Substitutions in a nanobody designed against a CoA-binding domain protein

Target, from Aminomonas paucivorans: MTFEDIVRKWVCVPSRVALVGASPREDRPVSGIQAYLQARGFTVYPVNPAYRGASLGGVPCLGGLEDLPGPVDLVVLFLSPEKQAEALHQVRRLSPTPVVWFQPGAENPLGAENLRREGVEVVEDCILATHKRLCGKA

Starting nanobody: QVQLVETGGGLVQPGGSLRLSCTASGFNFSSYILTWYRQAPGKQRELVAVIYPGGGRTNYTDSVRGRFTISRDNTKNMVYLQMNSLKPEDTAVYYCNVYGSKSWGQGTQVTVSS

Structure prediction before any mutation:
């Protein structure tokens, strides 16, 4: 799928999203993005082993992607690249394989290249900015 | 338009070394993730090495790890690739770029042959 196809299918229409690197701290970009997506009808699964079982954005935080209750359409990474290895390993075990979305600050050129070679759809952009820019003013 | 200039390629025997250099005309590298790619005949261009803006963090594809070293000099607006212990499978045209750019230079040919 192209970037435009991914955006039309999974960003401009509410979808199921795992946020890897979720935080209770309001000064973290992930917290604002969680709130933004939930307000627009997305099903959001915050994921962070440090906050397993805590309520983030009114939902339980998962310890890892292996704890997801079902398929997701997007896995959005907020982790710096040196902290991504386990999440990228876990993503490969999800079925169907979600789009892997790298946020600003999470850029991992070799990780993204490797996923693409395996046939995984990859986006490198800010999901909030993408939604605001491309999904109309509805 | 950014024009990338790669230099330092050549013919070298197996086990030899080369140092590639790259700059861009009219564009400053200092805040960007910089990369080296290579393209062997009949193959797709592949990412080889990555260096982050702070200069202390790097990454490499497995086939070159321990043999190639990417570095940058922001005062000279340069990125480098030191290639040691060269093998015939390293034969390719090598390209530098800013990560995410679709504009490519001419590259520099590296040929490893006995």
């Amino acid at each position: 799928m192209t970037f435009e196809d991914i955006v039309r299918k999974w960003v401009c229409v509410p979808s199921r999203v795992a946020l890897v690197g979720a935080s209770p701290r309001e000064d973290r970009p992930v917290s604002g993005i969680q709130a933004y997506l939930q307000a627009r009808g997305f099903t959001v699964y915050p994921v962070n082993p440090a906050y397993r079982g805590a309520s983030l954005g009114g939902v339980p935080c998962l310890g890892g992607l292996e704890d997801l209750p079902g398929p997701v359409d997007l896995v959005v990474l907020f982790l710096s690249p040196e902290k991504q290895a386990e999440a990228l390993h876990q993503v490969r075990r999800l079925s169907p394989t979600p789009v892997v979305w790298f946020q600003p600050g999470a850029e991992n050129p070799l990780g993204a290249e490797n996923l693409r070679r395996e046939g995984v759809e990859v986006v490198e952009d800010c999901i909030l900015a993408t939604h605001k820019r491309l999904c109309g003013k509805a | 338009q950014v024009q990338l200039v790669e230099t330092g390629g050549g013919l070298v025997q197996p086990g030899g070394s080369l140092r590639l250099s790259c700059t861009a005309s009219g564009f400053n590298f200092s805040s960007y993730i910089l990369t080296w790619y290579r393209q062997a005949p009949g193959k797709q261009r592949e990412l080889v090495a990555v260096i982050y803006p702070g200069g202390g963090r790097t990454n490499y594809t497995d086939s070159v790890r321990g043999r190639f070293t990417i570095s940058r000099d922001n005062t000279k607006n340069m990125v480098y690739l030191q290639m040691n212990s060269l093998k015939p499978e390293d034969t390719a045209v090598y390209y530098c770029n800013v990560y995410g750019s679709k504009s490519w230079g001419q590259g520099t040919q590296v040929t490893v042959s006995s």

The site on the target combines a helical stretch (Pro109, Leu110, Ala112, Glu113, Arg116), loop residues (Pro81, Glu82, Glu107, Asn108) and Glu124 on a strand. Hydrophobic prolines and a leucine thus sit among several acidic side chains. Numbering runs sequentially along each chain, without an antibody scheme, and every substitution is in the nanobody. All structures and binding changes here are computed, and none has been checked by measurement.

1. Asn28 to Thr alters a CDR1 residue with no stable target contact. Once it is in the sequence, predicted affinity is lower than the starting design's. The variant has no reliable binding pose, which the contacts do not explain.

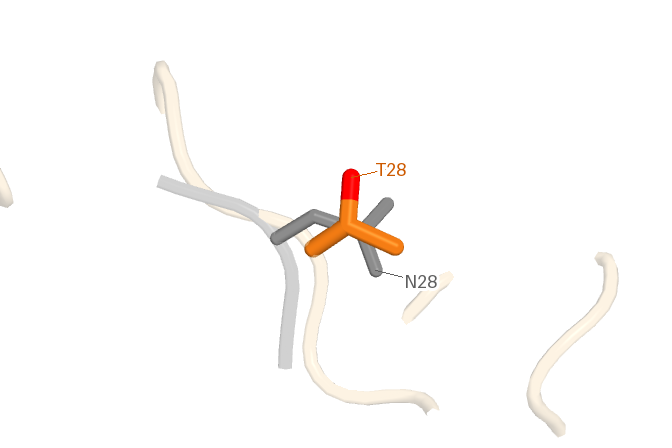
Asn28 to Thr, with no target residue nearby; close-ups show old side chains in gray, new ones in orange and target residues in blue. Throughout, dashed lines are the polar contacts of just the one model drawn; the text follows the consensus of the predictions, so the two can differ.

2. Val50 to Ile and Tyr52 to His in CDR2 come with Tyr99 to Ser in CDR3. Val50 rests on target Pro109 and Leu110. Tyr52 lies against target Pro81 and hydrogen-bonds to the Glu107 backbone, while Tyr99 touches target Pro109 and hydrogen-bonds to Glu124. This variant is predicted to bind much worse, with no dependable pose. Losing both tyrosines is a plausible cause, but no substitution is isolated.

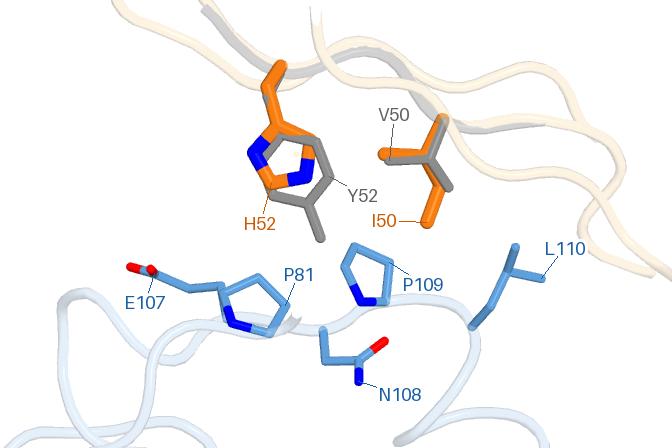
Tyr52 to His and Val50 to Ile, overlaid on the earlier pose near target Pro81 and Glu107 through Leu110.

3. Ile33 to His, Tyr52 to His and Asn59 to Phe replace residues touching target Glu107, Pro81 plus Glu107, and Leu110, respectively. Under these substitutions, the modelled interface becomes far weaker. The nanobody cannot be placed with confidence, perhaps because the new rings fit poorly in the existing packing.

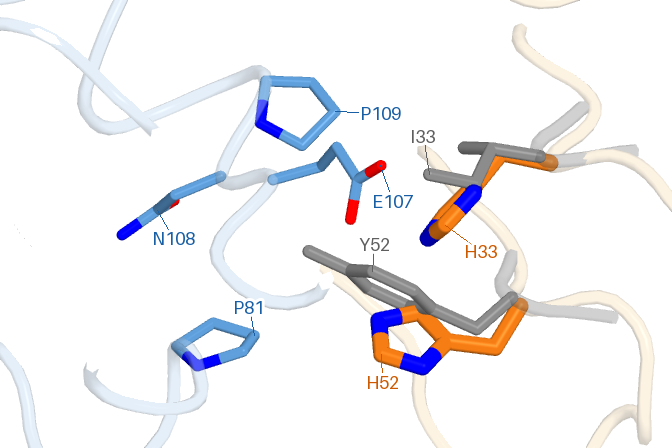
Ile33 to His and Tyr52 to His, overlaid on the earlier pose near target Pro81, Glu107, Asn108 and Pro109.

4. Gly100 to Arg adds a side chain at a CDR3 position that makes no lasting contact. With it in place, predicted affinity is much higher. Arg100 lies against target Glu124 and hydrogen-bonds to its backbone. The pose shifts, and nanobody Arg57 gains packing against target Glu82. A long, positive side chain probably suits this acidic patch, although no salt bridge from Arg100 appears. This becomes the running best.

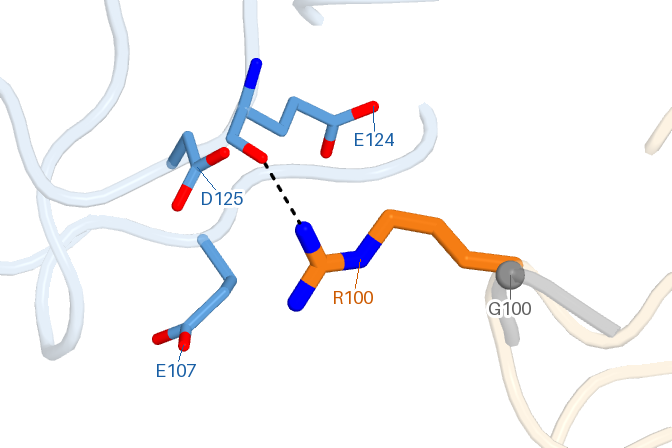
Gly100 to Arg beside target Glu107, Glu124 and Asp125.

5. Tyr32 to Ser removes a CDR1 ring that does not engage the target. The variant is expected to bind about as well as the running best and is not kept. Serine makes no contact either, so the ring seems dispensable.

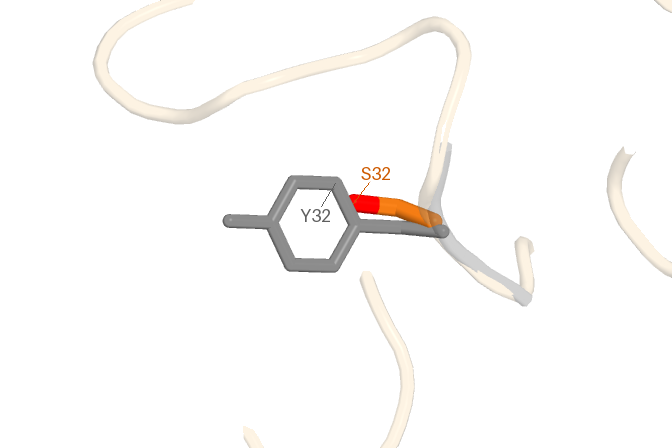
Tyr32 to Ser, with no target residue close enough to draw.

6. Arg100 to Asn shortens and neutralizes the side chain holding target Glu124. Under this substitution, the predicted interface becomes much weaker. Asn100 only grazes Glu124, the backbone hydrogen bond is gone, and nanobody Arg57 loses its packing against target Glu82. Polarity alone seems insufficient without arginine's reach or charge.

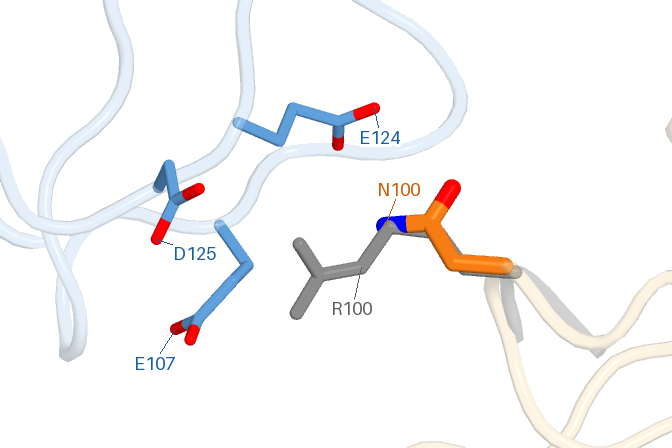
Arg100 to Asn beside target Glu107, Glu124 and Asp125.

7. Tyr32 to Ser and Leu34 to Met change CDR1 residues without target contacts, while Arg57 to Leu replaces the CDR2 residue lying against target Glu82. Once all three are in, computed affinity is higher. Ser32 and Met34 make no steady contact, and Leu57 just brushes target Pro81 and Glu82. Ser32 was neutral alone, which points toward Met34 or Leu57 without separating them. All three carry forward in the new running best.

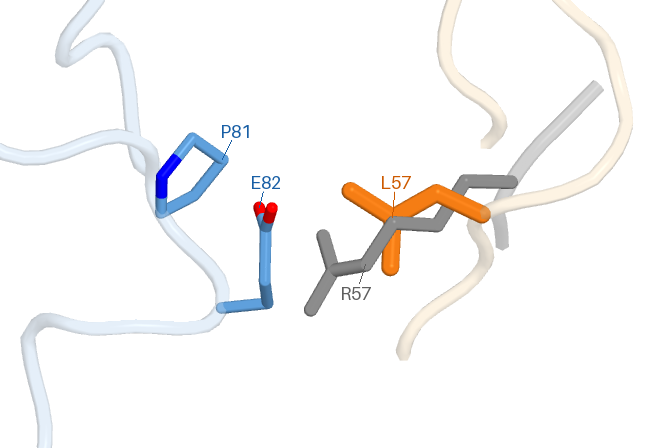
Arg57 to Leu beside target Pro81 and Glu82.

8. Ile33 to Arg, Val50 to Trp and Leu57 to Glu alter the contact with target Glu107, the packing against Pro109 and Leu110, and the light touch on Pro81 and Glu82. The variant is predicted to bind far worse, and no trustworthy pose emerges. Tryptophan may be too bulky, and Glu57 may repel target Glu82, but the effects cannot be separated.

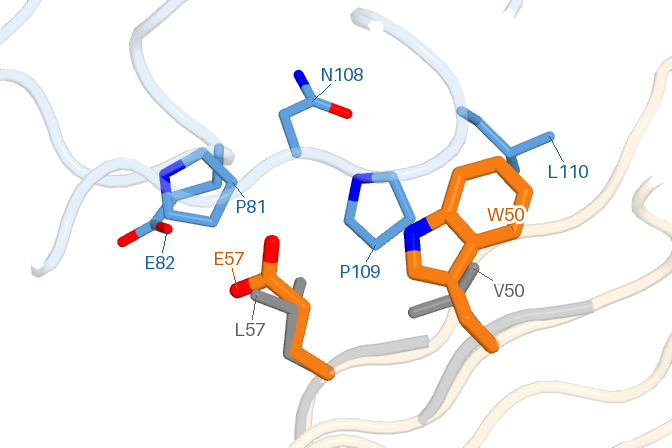
Leu57 to Glu and Val50 to Trp, overlaid on the earlier pose near target Pro81, Glu82, Asn108, Pro109 and Leu110.

9. Gly54 to Lys and Gly56 to Asn in CDR2 join Ser101 to Asn in CDR3, all at positions without stable contacts. Under these substitutions, the modelled interface is neither stronger nor weaker. The new side chains do not engage the target either, and the running best stays.

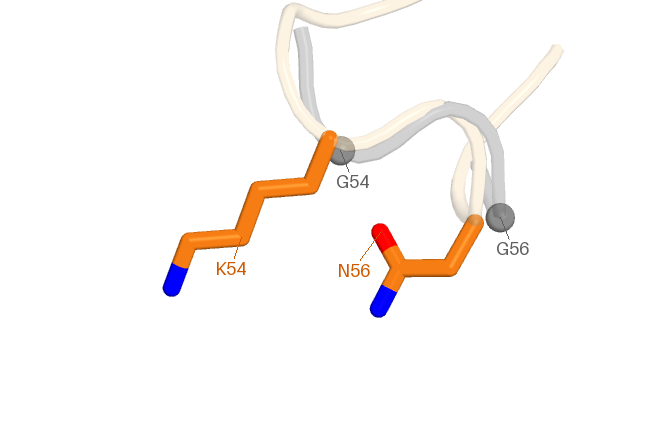
Gly54 to Lys and Gly56 to Asn, with no target residue in range.

10. Asn59 to Phe, this time alone, replaces the CDR2 residue against target Leu110. With it in the sequence, predicted affinity is far lower, and the pose becomes uncertain. Phenylalanine might seem a natural partner for leucine, but there may be no room for a ring. This substitution could also account for the result of variant 3.

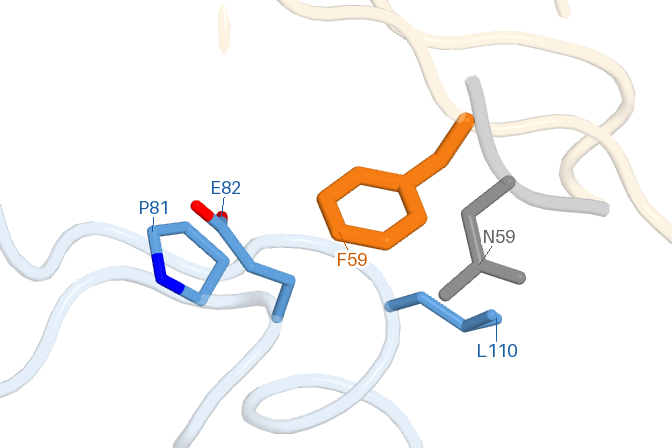
Asn59 to Phe near target Pro81, Glu82 and Leu110.

11. Leu57 to Ala trims the side chain that skims target Pro81 and Glu82. The variant is expected to bind worse. Ala57 makes no steady contact, suggesting that even leucine's light touch contributes something.

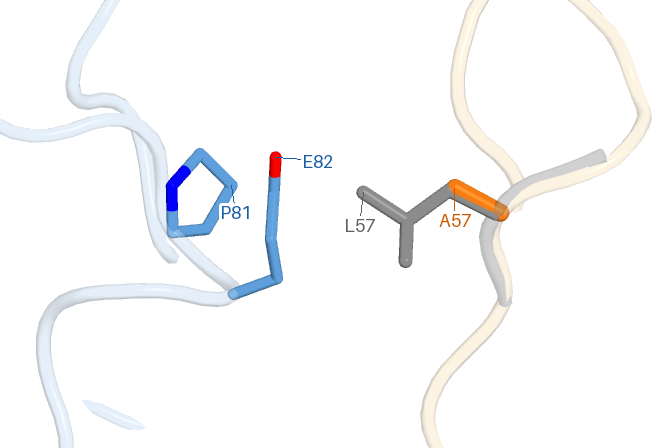
Leu57 to Ala beside target Pro81 and Glu82.

12. Ile33 to Val, Asn59 to Arg and Arg100 to Gly change the residues meeting target Glu107, Leu110 and Glu124, respectively. Under this combination, the computed interface becomes much weaker, with no reliable pose. Undoing the gain from variant 4 probably contributes, though the other two substitutions may hurt as well.

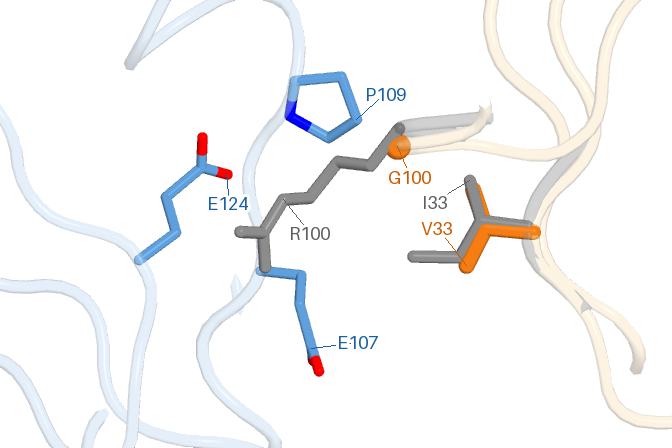
Ile33 to Val and Arg100 to Gly, overlaid on the earlier pose near target Glu107, Pro109 and Glu124.

13. Tyr52 to Asn, Asn59 to Gln and Tyr99 to Leu affect contacts with target Pro81 and Glu107, with Leu110, and with Pro109 and Glu124. Once they are in, predicted affinity is much lower, and the binding mode is unresolved. Leucine cannot reproduce Tyr99's side-chain hydrogen bond, and asparagine offers a proline little surface, so either could be involved.

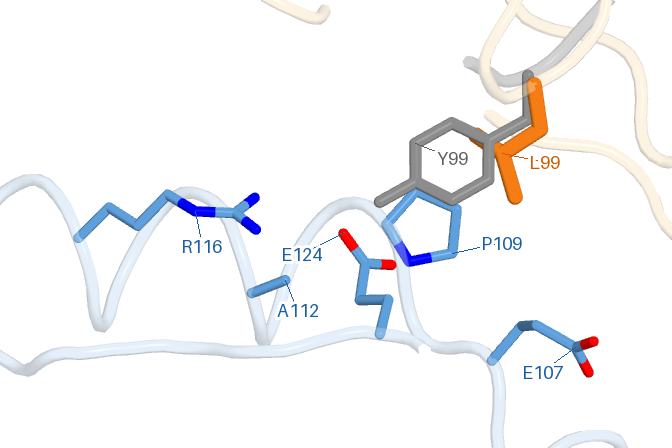
Tyr99 to Leu, overlaid on the earlier pose near target Glu107, Pro109, Ala112, Arg116 and Glu124.

14. Gly54 to Lys is now made alone, at a position with no target contact. This variant is predicted to bind about as well and is not kept. Lys54 finds no partner, so positive charge probably needs to be well placed to help, even against an acidic site.

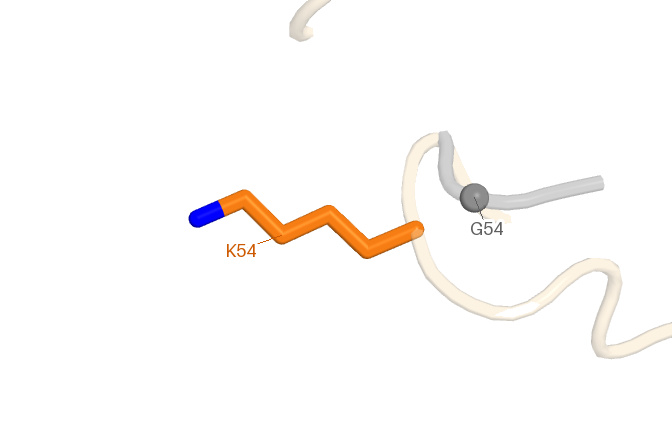
Gly54 to Lys, with no target residue near enough to show.

15. Val50 to Gly removes the side chain resting on target Pro109 and Leu110. Under this substitution, the modelled interface becomes far weaker. Gly50 holds neither residue, likely leaving a gap over the hydrophobic patch and perhaps loosening the nanobody's own strand.

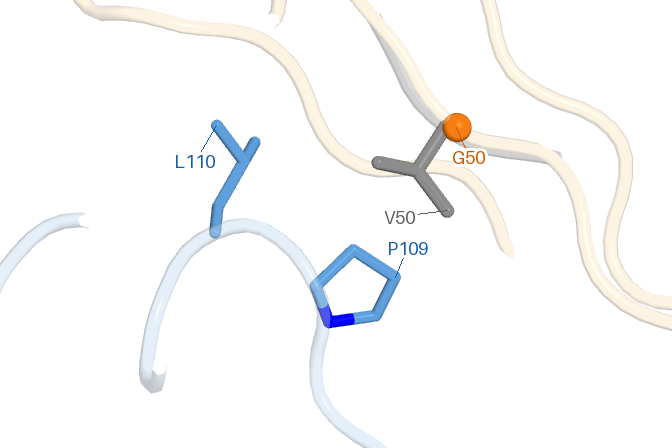
Val50 to Gly beside target Pro109 and Leu110.

16. Leu57 to Phe, Asn59 to Tyr and Tyr99 to Ser replace residues near target Pro81 and Glu82, against Leu110, and against Pro109 and Glu124. With these in place, expected affinity is much lower, and no convincing pose is found. A ring at 59 echoes variant 10, and serine is probably too short to replace Tyr99, but neither is isolated.

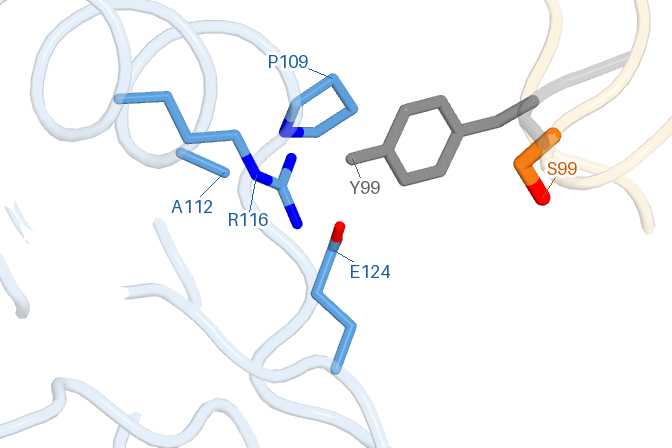
Tyr99 to Ser, overlaid on the earlier pose near target Pro109, Ala112, Arg116 and Glu124.

17. Asn59 to Val changes the contact with target Leu110, while Tyr99 to Arg and Arg100 to Ile replace both residues hydrogen-bonded to target Glu124. The variant is predicted to bind much worse and lacks a settled pose. In this combination, at least, an arginine one position earlier does not appear to make up for the original pair.

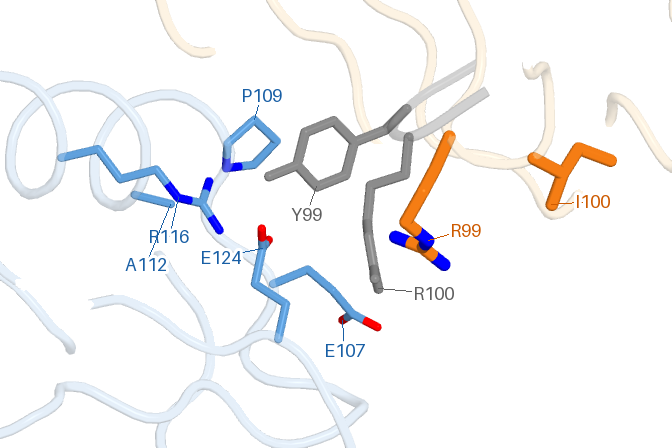
Tyr99 to Arg and Arg100 to Ile, overlaid on the earlier pose near target Glu107, Pro109, Ala112, Arg116 and Glu124.

18. Tyr52 to Phe, Asn59 to Lys and Tyr99 to Leu alter the partners of target Pro81 and Glu107, of Leu110, and of Pro109 and Glu124. Under these substitutions, the computed interface becomes far weaker, and the placement is unreliable. Both tyrosine hydroxyls are gone, which may matter, but the lysine could also be responsible.

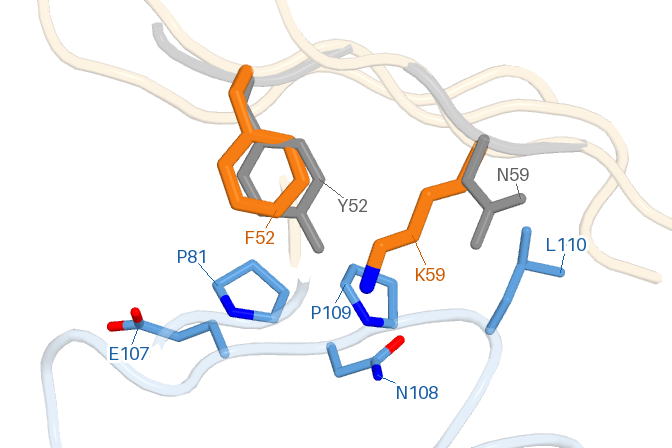
Tyr52 to Phe and Asn59 to Lys, overlaid on the earlier pose near target Pro81 and Glu107 through Leu110.

The overall best is variant 7, carrying Tyr32 to Ser, Leu34 to Met, Arg57 to Leu and Gly100 to Arg. It has a confidently modelled interface and is predicted to bind far better than the start.

Final nanobody: QVQLVETGGGLVQPGGSLRLSCTASGFNFSSSIMTWYRQAPGKQRELVAVIYPGGGLTNYTDSVRGRFTISRDNTKNMVYLQMNSLKPEDTAVYYCNVYRSKSWGQGTQVTVSS

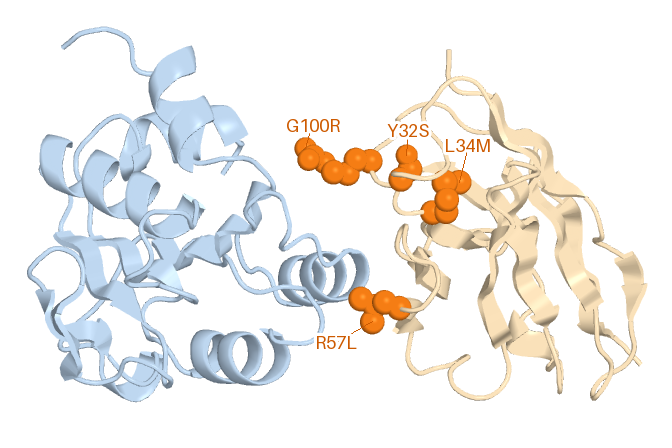
The final complex, with the target pale blue, the nanobody pale orange and side chains that differ from the start as orange spheres.

The predictions favor compact hydrophobic cover for target Pro109 and Leu110, supplied by nanobody Val50 and framework Leu47, with Asn59 alongside. Leu47 also makes a backbone hydrogen bond to target Glu113. At target Glu124, they favor the long, positive Arg100, the clearest single gain, next to Tyr99.

Nanobody Tyr52 and Tyr99 each pair a ring against a target proline with a hydrogen bond, and Ile33 rests against target Glu107. These three were only changed in combinations, all predicted to be much worse, so keeping them is prudent although their individual worth is unknown. Leucine is favored over alanine at nanobody position 57, while Ser32 and Lys54 make little difference.

The substitutions to avoid in the nanobody are glycine at 50, phenylalanine at 59, glycine or asparagine at 100, and threonine at 28, whose predicted cost shows that a residue can matter without touching the target.